# Substitutions in a nanobody against a turtle pyrin domain protein

The starting design was a 123-residue nanobody modelled against a pyrin domain-containing protein from Cryptodira.

Target: MAKTLRDRLLDTIRELGESDLKMFKDKLNNFQPKPGFNSIRWGELERADAVEITRLLVNYYEQDYAVEVARKVLEDMDKKNLAHNLFQATEKGE

Starting nanobody: QVQLVESGGGLVQAGGSLRLSCAASGSIRSILAMGWYRQAPGKERELVAAITMYGSTDYADSVKGRFTISRDNAKNTVYLQMNSLKPEDTAVYYCNFFISKAIGGEYYLYDYWGKGTPVTVSS

A model of the two together, with the target as the first chain:
Amino acid sequence: MAKTLRDRLLDTIRELGESDLKMFKDKLNNFQPKPGFNSIRWGELERADAVEITRLLVNYYEQDYAVEVARKVLEDMDKKNLAHNLFQATEKGE
Amino acid sequence: QVQLVESGGGLVQAGGSLRLSCAASGSIRSILAMGWYRQAPGKERELVAAITMYGSTDYADSVKGRFTISRDNAKNTVYLQMNSLKPEDTAVYYCNFFISKAIGGEYYLYDYWGKGTPVTVSS
């Protein structure tokens, strides 16, 4: 079953509990993107839920790069299983 | 549309080496990640190694230090160098490409699998 990139990001971010989501937003705010992109400002992230964070990722980083940004942030949080989930080959492999 | 062609498997003695390769054919806009999985008889398929389009790698603990994943972006090819092989590495090895496609203004994620290449490590 094909999922949109947005759905994959959203599903993965929704796996984060409240304290992990706060850490994700902090790490994302401080993320240094590749040339041509800007960091997402704290004022946009502070009260963002998973849906808004997903929208910000795609709007700031385009669709393909947004997946890599999310992966790197999750790895920086020591959430390797969730980071891998963004690139999971099948749902059965969860 | 996208076809994966695997090569490099076979029979090898313990301590030996093999190099697996997997090439994708067809027109591909974006390969987000490539990887190798393996499945031994009676076991579930497990991740062996993965590499992202930006060069980040991930390895199963059981193969760290022995296996190396690499990619050739110009050829849409992923490689797995397997050194110091053990009988426990015996399995069918599958390559996997994780790609995105733009359809009607949306990006969709797809995974493509090779047919598998058997690797047998004899003691």

Numbering is sequential along each chain, without antibody conventions. All structures and outcomes here were computed, and none was measured.

The nanobody's CDR3 ran along the target's N-terminus, with Tyr107 and Leu109 making backbone hydrogen bonds to target Leu5 and Lys3. Binder Leu32, Ala33 and Phe98 surrounded target Phe87. In CDR1, Arg29 and Ser30 held target Asp64, while CDR2 lay against the helix carrying target Glu68 and Arg71.

## Mutant 1: S30T, Y54A

Predicted affinity decreased with S30T and Y54A. Binder Ser30 had hydrogen-bonded to target Asp64, and binder Tyr54 had rested against target Tyr65 and Glu68. The mutant had no reliable pose, but replacing a ring with a methyl group plausibly left that helix less covered.

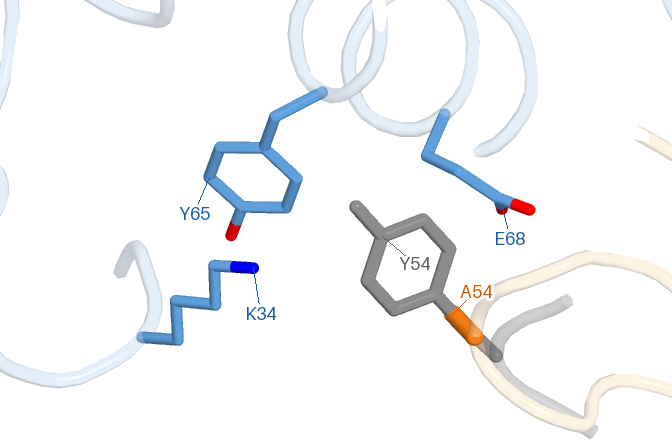
Y54A near target Tyr65 and Glu68, with the old side chain gray, the new one orange and target residues blue. Here and below, any dashes link polar atoms that lie close in one sampled model; the text follows the consensus of the predictions, so the two can differ.

## Mutant 2: T52Y, F98E, Y108E

With T52Y, F98E and Y108E, the modelled interface deteriorated sharply, and placement became uncertain. The original side chains had contacted target Arg71 (position 52), Arg8, Leu86 and Phe87 (98), and Ala2 and Thr4 (108). Burying glutamate beside Leu86 and Phe87 was probably costly.

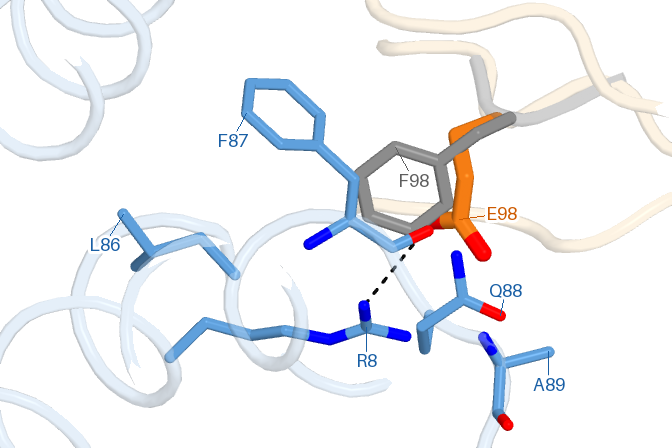
F98E beside target Arg8, Leu86 and Phe87.

## Mutant 3: Y54L, S100R, D111T

The combination Y54L, S100R and D111T was predicted to bind much worse. It replaced the CDR2 ring, the serine bonded to target Asp64 and the aspartate against target Ala89. Arginine could complement Asp64 but may have been too long, though no dependable pose showed this.

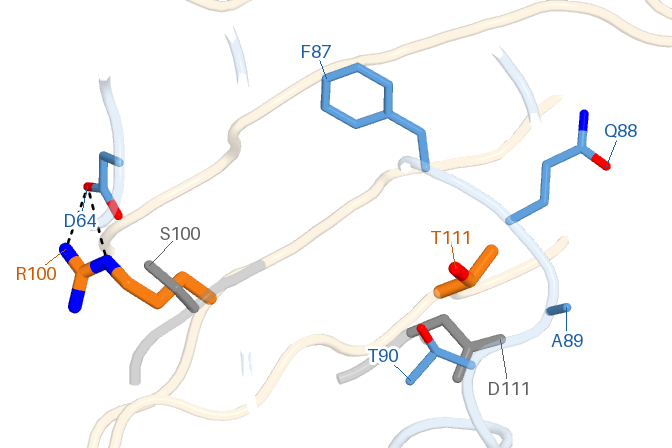
D111T and S100R with target Asp64, Phe87 and Ala89.

## Mutant 4: S100V, Y107S

S100V and Y107S increased predicted affinity and were carried forward. Position 100 traded its hydrogen bond with target Asp64 for contact with target Leu5, a natural partner for valine. Ser107 lost the tyrosine's contacts with target Gln63 and Asp64 but kept the backbone bond to Leu5, which needs no ring. Binder Leu32 also reached target Val67, and binder Leu109 switched its backbone bond from target Lys3 to Arg8.

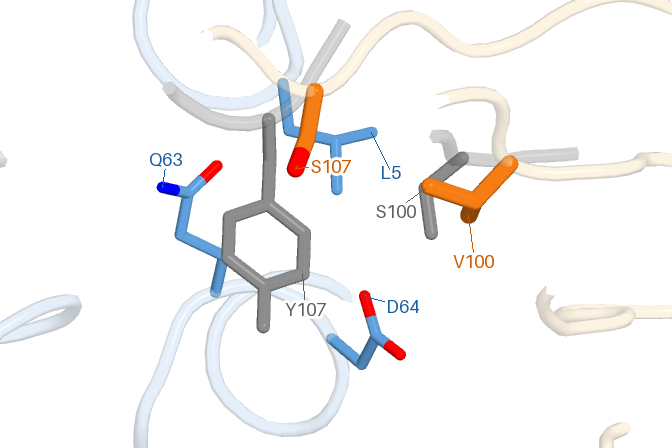
Y107S and S100V around target Leu5, Gln63 and Asp64.

## Mutant 5: F98V, E106S, Y108I

Predicted affinity decreased steeply after F98V, E106S and Y108I, leaving no trustworthy pose. All three shrank CDR3 side chains that had touched the target: Phe98 at Phe87, Glu106 at Thr4, and Tyr108 along Ala2 to Thr4. Together they may have removed too much contact surface.

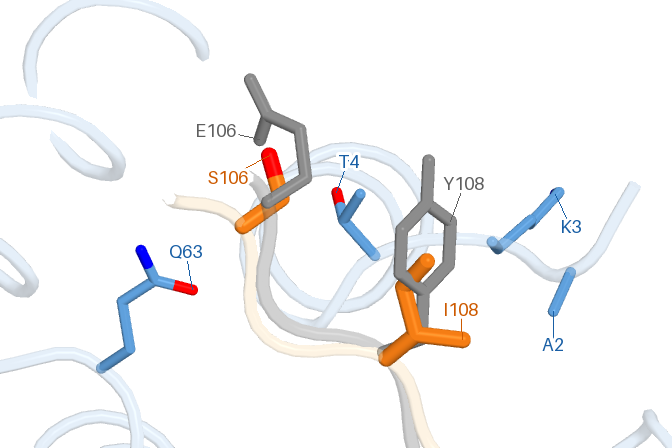
Y108I and E106S by target Ala2, Lys3 and Thr4.

## Mutant 6: T52Q, Y108M

The pair T52Q and Y108M was predicted to bind far worse and could not be placed reliably. Binder Thr52 had been hydrogen-bonded to target Glu68. Glutamine's extra length might have spoiled that geometry, or flexible methionine might have covered the target's N-terminus less well than a flat ring.

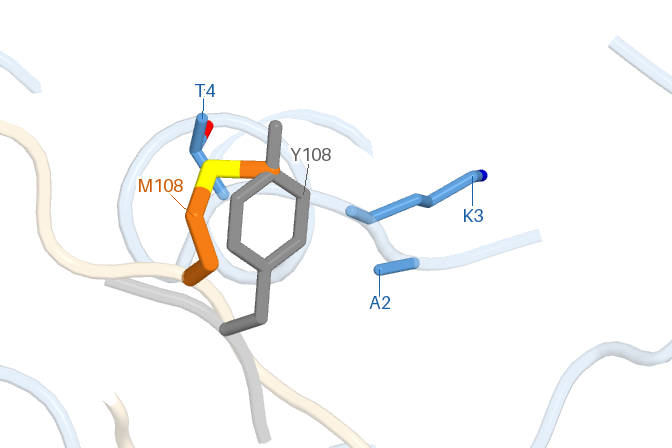
Y108M alongside target Ala2, Lys3 and Thr4.

## Mutant 7: L32I, A33S

L32I and A33S, both in CDR1, made the modelled interface deteriorate. Both residues still touched target Phe87, but Ile32 missed target Val67, and binder Leu109 came off Phe87. Earlier branching at 32 or a hydroxyl at 33 may have disturbed this nonpolar cluster.

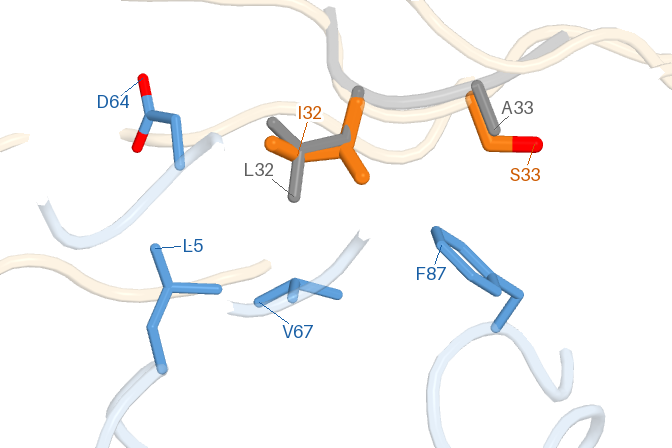
L32I and A33S near target Asp64, Val67 and Phe87.

## Mutant 8: S56L, L109F

A large decrease in predicted affinity followed S56L and L109F, and the pose was unresolved. Leucine could not reproduce the side-chain hydrogen bonding of binder Ser56, which had engaged target Glu68, Arg71 and Lys72. Phenylalanine may also have crowded the space binder Leu109 filled among target Leu5, Arg8 and Phe87.

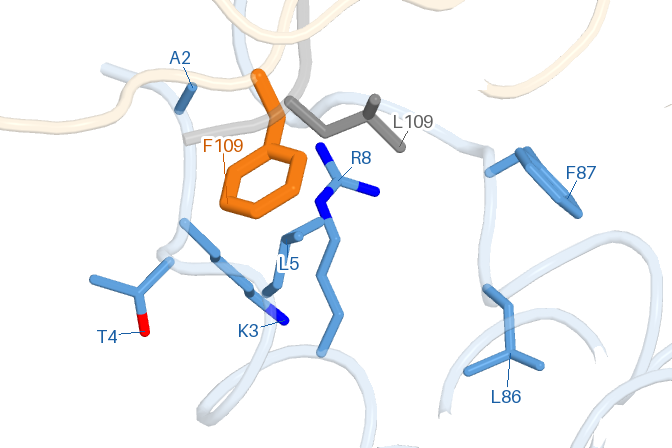
L109F laid onto the earlier design's pose, among target Leu5, Arg8 and Phe87.

## Mutant 9: E106L, L109E

For E106L with L109E, the modelled interface deteriorated badly, with no convincing placement. Position 106 had touched target Thr4. Glutamate at 109 might have paired with target Arg8, but its charge probably suited neighbouring Leu5 and Phe87 poorly.

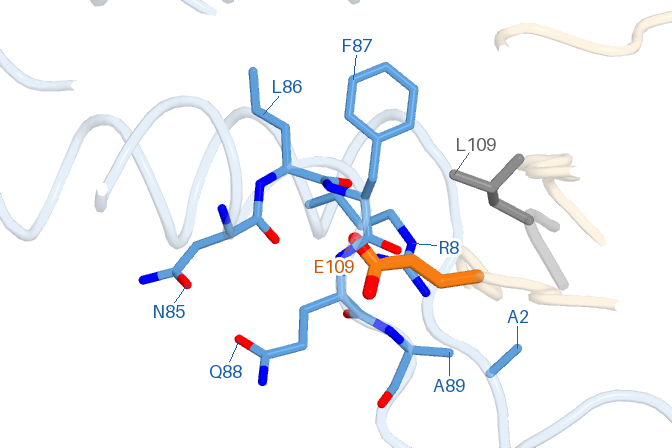
L109E laid onto the earlier design's pose, near target Arg8, Leu86 and Phe87.

## Mutant 10: D58E, D111S

The mutant carrying D58E and D111S was predicted to bind better and became the best design so far. Binder Asp58 had only grazed target Lys80, whereas the longer Glu58 hydrogen-bonded to target His84. Ser111 gave up a backbone bond to target Gly93 and merely brushed that loop. The new His84 bond could explain the gain, as could removing a negative charge near target Glu91.

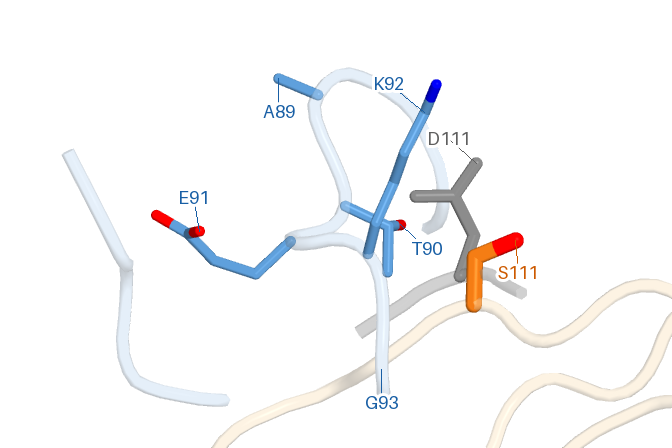
D111S beside the target loop from Ala89 to Gly93.

## Mutant 11: Y54E, Y108P, Y112F

Y54E, Y108P and Y112F decreased predicted affinity greatly, and no firm pose emerged. Glu54 put a negative charge where tyrosine had met target Asp64 and Glu68, inviting repulsion. Proline removed the ring along the target's N-terminus and restricted the CDR3 backbone. Position 112, previously against target Gly93 and Glu94, lost only a hydroxyl.

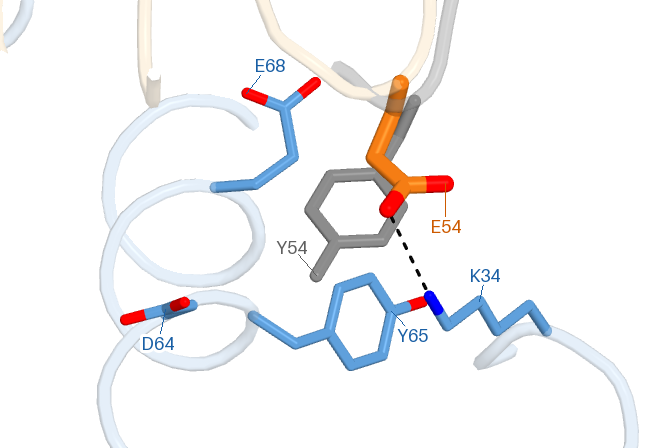
Y54E near target Asp64, Tyr65 and Glu68.

## Mutant 12: L32I, L109V, S111G

The modelled interface deteriorated markedly with L32I, L109V and S111G. Ile32 again missed target Val67. Val109 kept target Leu5 and gained a backbone bond to Lys3, but lost Arg8 and Phe87, suggesting it was too short to span the patch. Gly111, like serine, only skimmed the target's C-terminal loop.

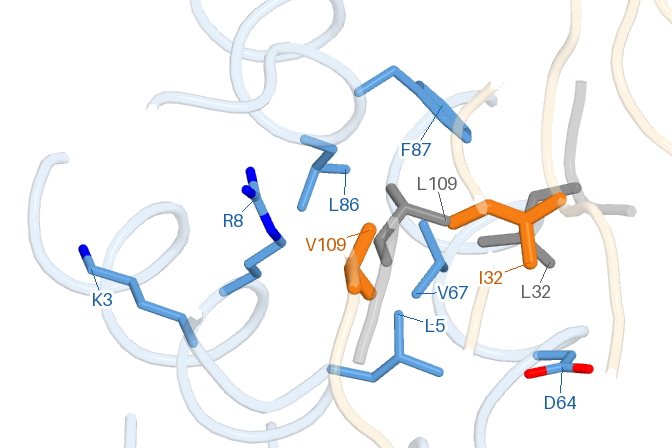
L109V and L32I with target Leu5, Arg8, Val67 and Phe87.

## Mutant 13: Y110F, S111G, Y112G

Changing three consecutive CDR3 residues, Y110F, S111G and Y112G, gave a mutant predicted to bind much worse. Position 110 no longer rested on target Glu91, Gly111 hardly reached the target, and position 112 lost target Gly93 and Glu94. Adjacent glycines may also have made the loop too flexible.

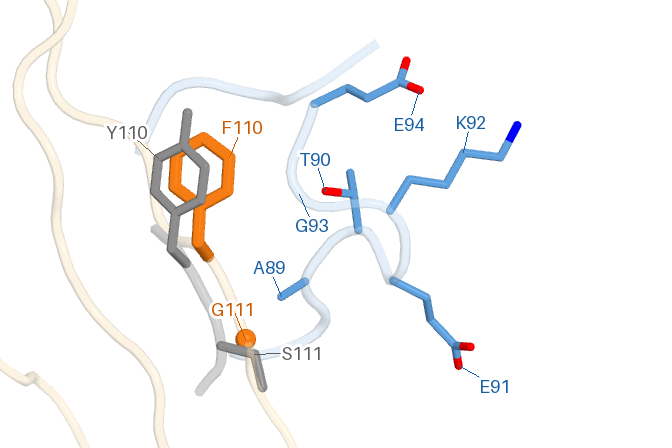
Y110F and S111G along target Thr90, Glu91 and Glu94.

## Mutant 14: E106D, S107Y

Predicted affinity was essentially unchanged by E106D and S107Y, so neither was kept here. Asp106 still touched target Thr4, while the restored Tyr107 kept the backbone bond to target Leu5 and regained Gln63. This suggests that the backbone mattered most at 107, and hints that Val100 drove mutant 4's gain.

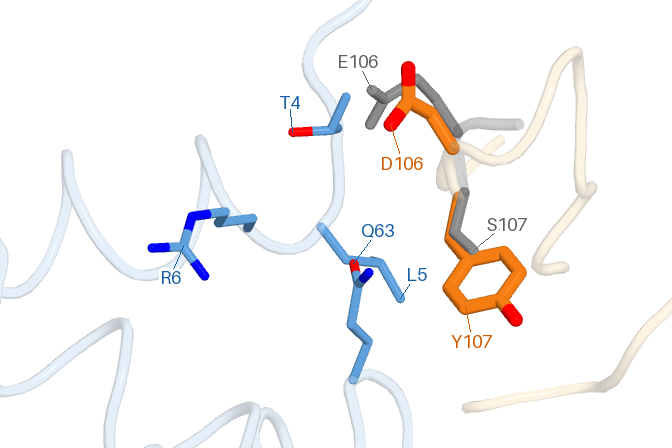
S107Y and E106D by target Thr4, Leu5 and Gln63.

## Mutant 15: S30D, V100I, Y110N

S30D, V100I and Y110N brought a large decrease in predicted affinity. Asp30 lost the hydrogen bond to target Asp64, as like charges would suggest. Ile100 contacted Asp64 instead of target Leu5, and Asn110 made no lasting contact where tyrosine had met target Glu91. Binder Leu32 also slipped off target Asp64 and Val67.

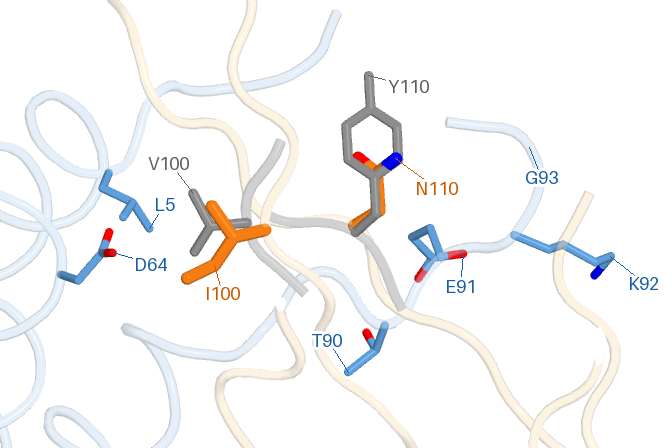
Y110N and V100I with target Leu5, Asp64 and Glu91.

## Mutant 16: M53S, F98L, E106D

With M53S, F98L and E106D, the modelled interface improved, and all three were kept. Binder Met53 had scarcely touched target Asp64, whereas Ser53 hydrogen-bonded to target Glu68 as binder Thr52 let go of it. Leu98 maintained nonpolar contact with target Phe87, and Asp106 stayed on target Thr4. Since E106D had appeared in a neutral mutant, the other two were likelier sources of the gain.

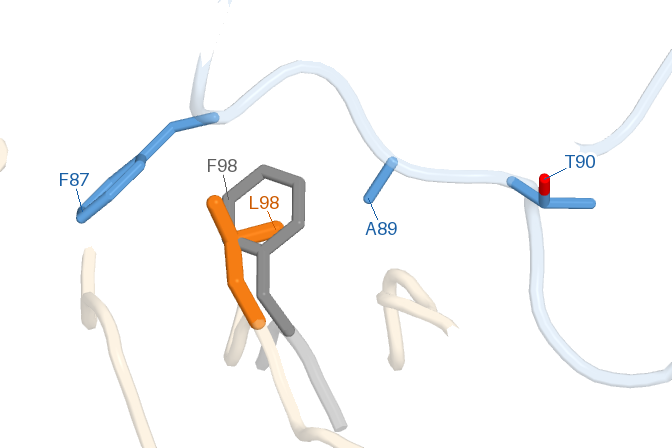
F98L near target Phe87, Ala89 and Thr90.

## The resulting design

Mutant 16 was the overall best, combining M53S, D58E, F98L, S100V, E106D, Y107S and D111S. It had a confidently modelled interface and was predicted to bind far better than the start.

Final nanobody: QVQLVESGGGLVQAGGSLRLSCAASGSIRSILAMGWYRQAPGKERELVAAITSYGSTEYADSVKGRFTISRDNAKNTVYLQMNSLKPEDTAVYYCNFLIVKAIGGDSYLYSYWGKGTPVTVSS

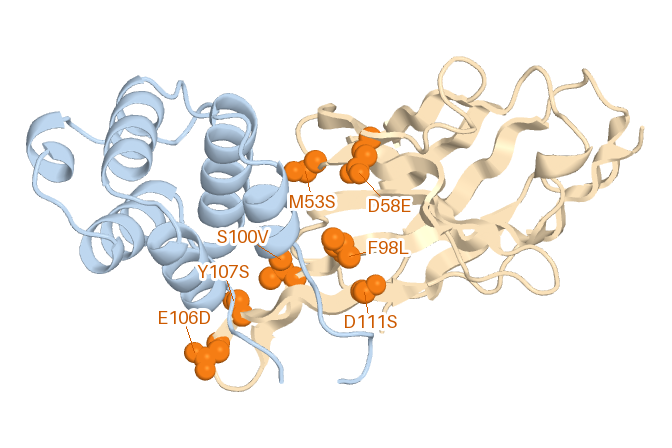
The whole final complex, with the target pale blue, the binder pale orange and side chains differing from the start as orange spheres.

## What this target wants from a binder

Every mutant combined substitutions, so preferences at single positions remain inferences. The predictions favored nonpolar cover for target Phe87 and Leu5, supplied by binder Leu32, Ala33, Leu98, Val100 and Leu109. Shape seemed important: leucine or phenylalanine suited 98, whereas every mutant replacing Leu32 or Leu109 fared worse.

On the target's acidic helix, they favored positive or hydroxyl-bearing partners. In the final model, binder Arg29 and Ser30 engaged target Asp64, Ser53 bonded to Glu68, and Tyr54 and Ser56 bonded to Glu75. Binder Glu58 reached target His84 nearby.

At the target's termini, they favored backbone pairing: binder 107 with target Leu5, and binder 109 and 111 with the Thr90 to Lys92 loop. Tyrosines at 108, 110 and 112 covered these stretches, and either acidic residue suited 106.

The predictions argued against acidic residues at binder 30 and 54, charge at 98, 100 or 109, glycines at 111 and 112, and loss of the rings at 54 and 108.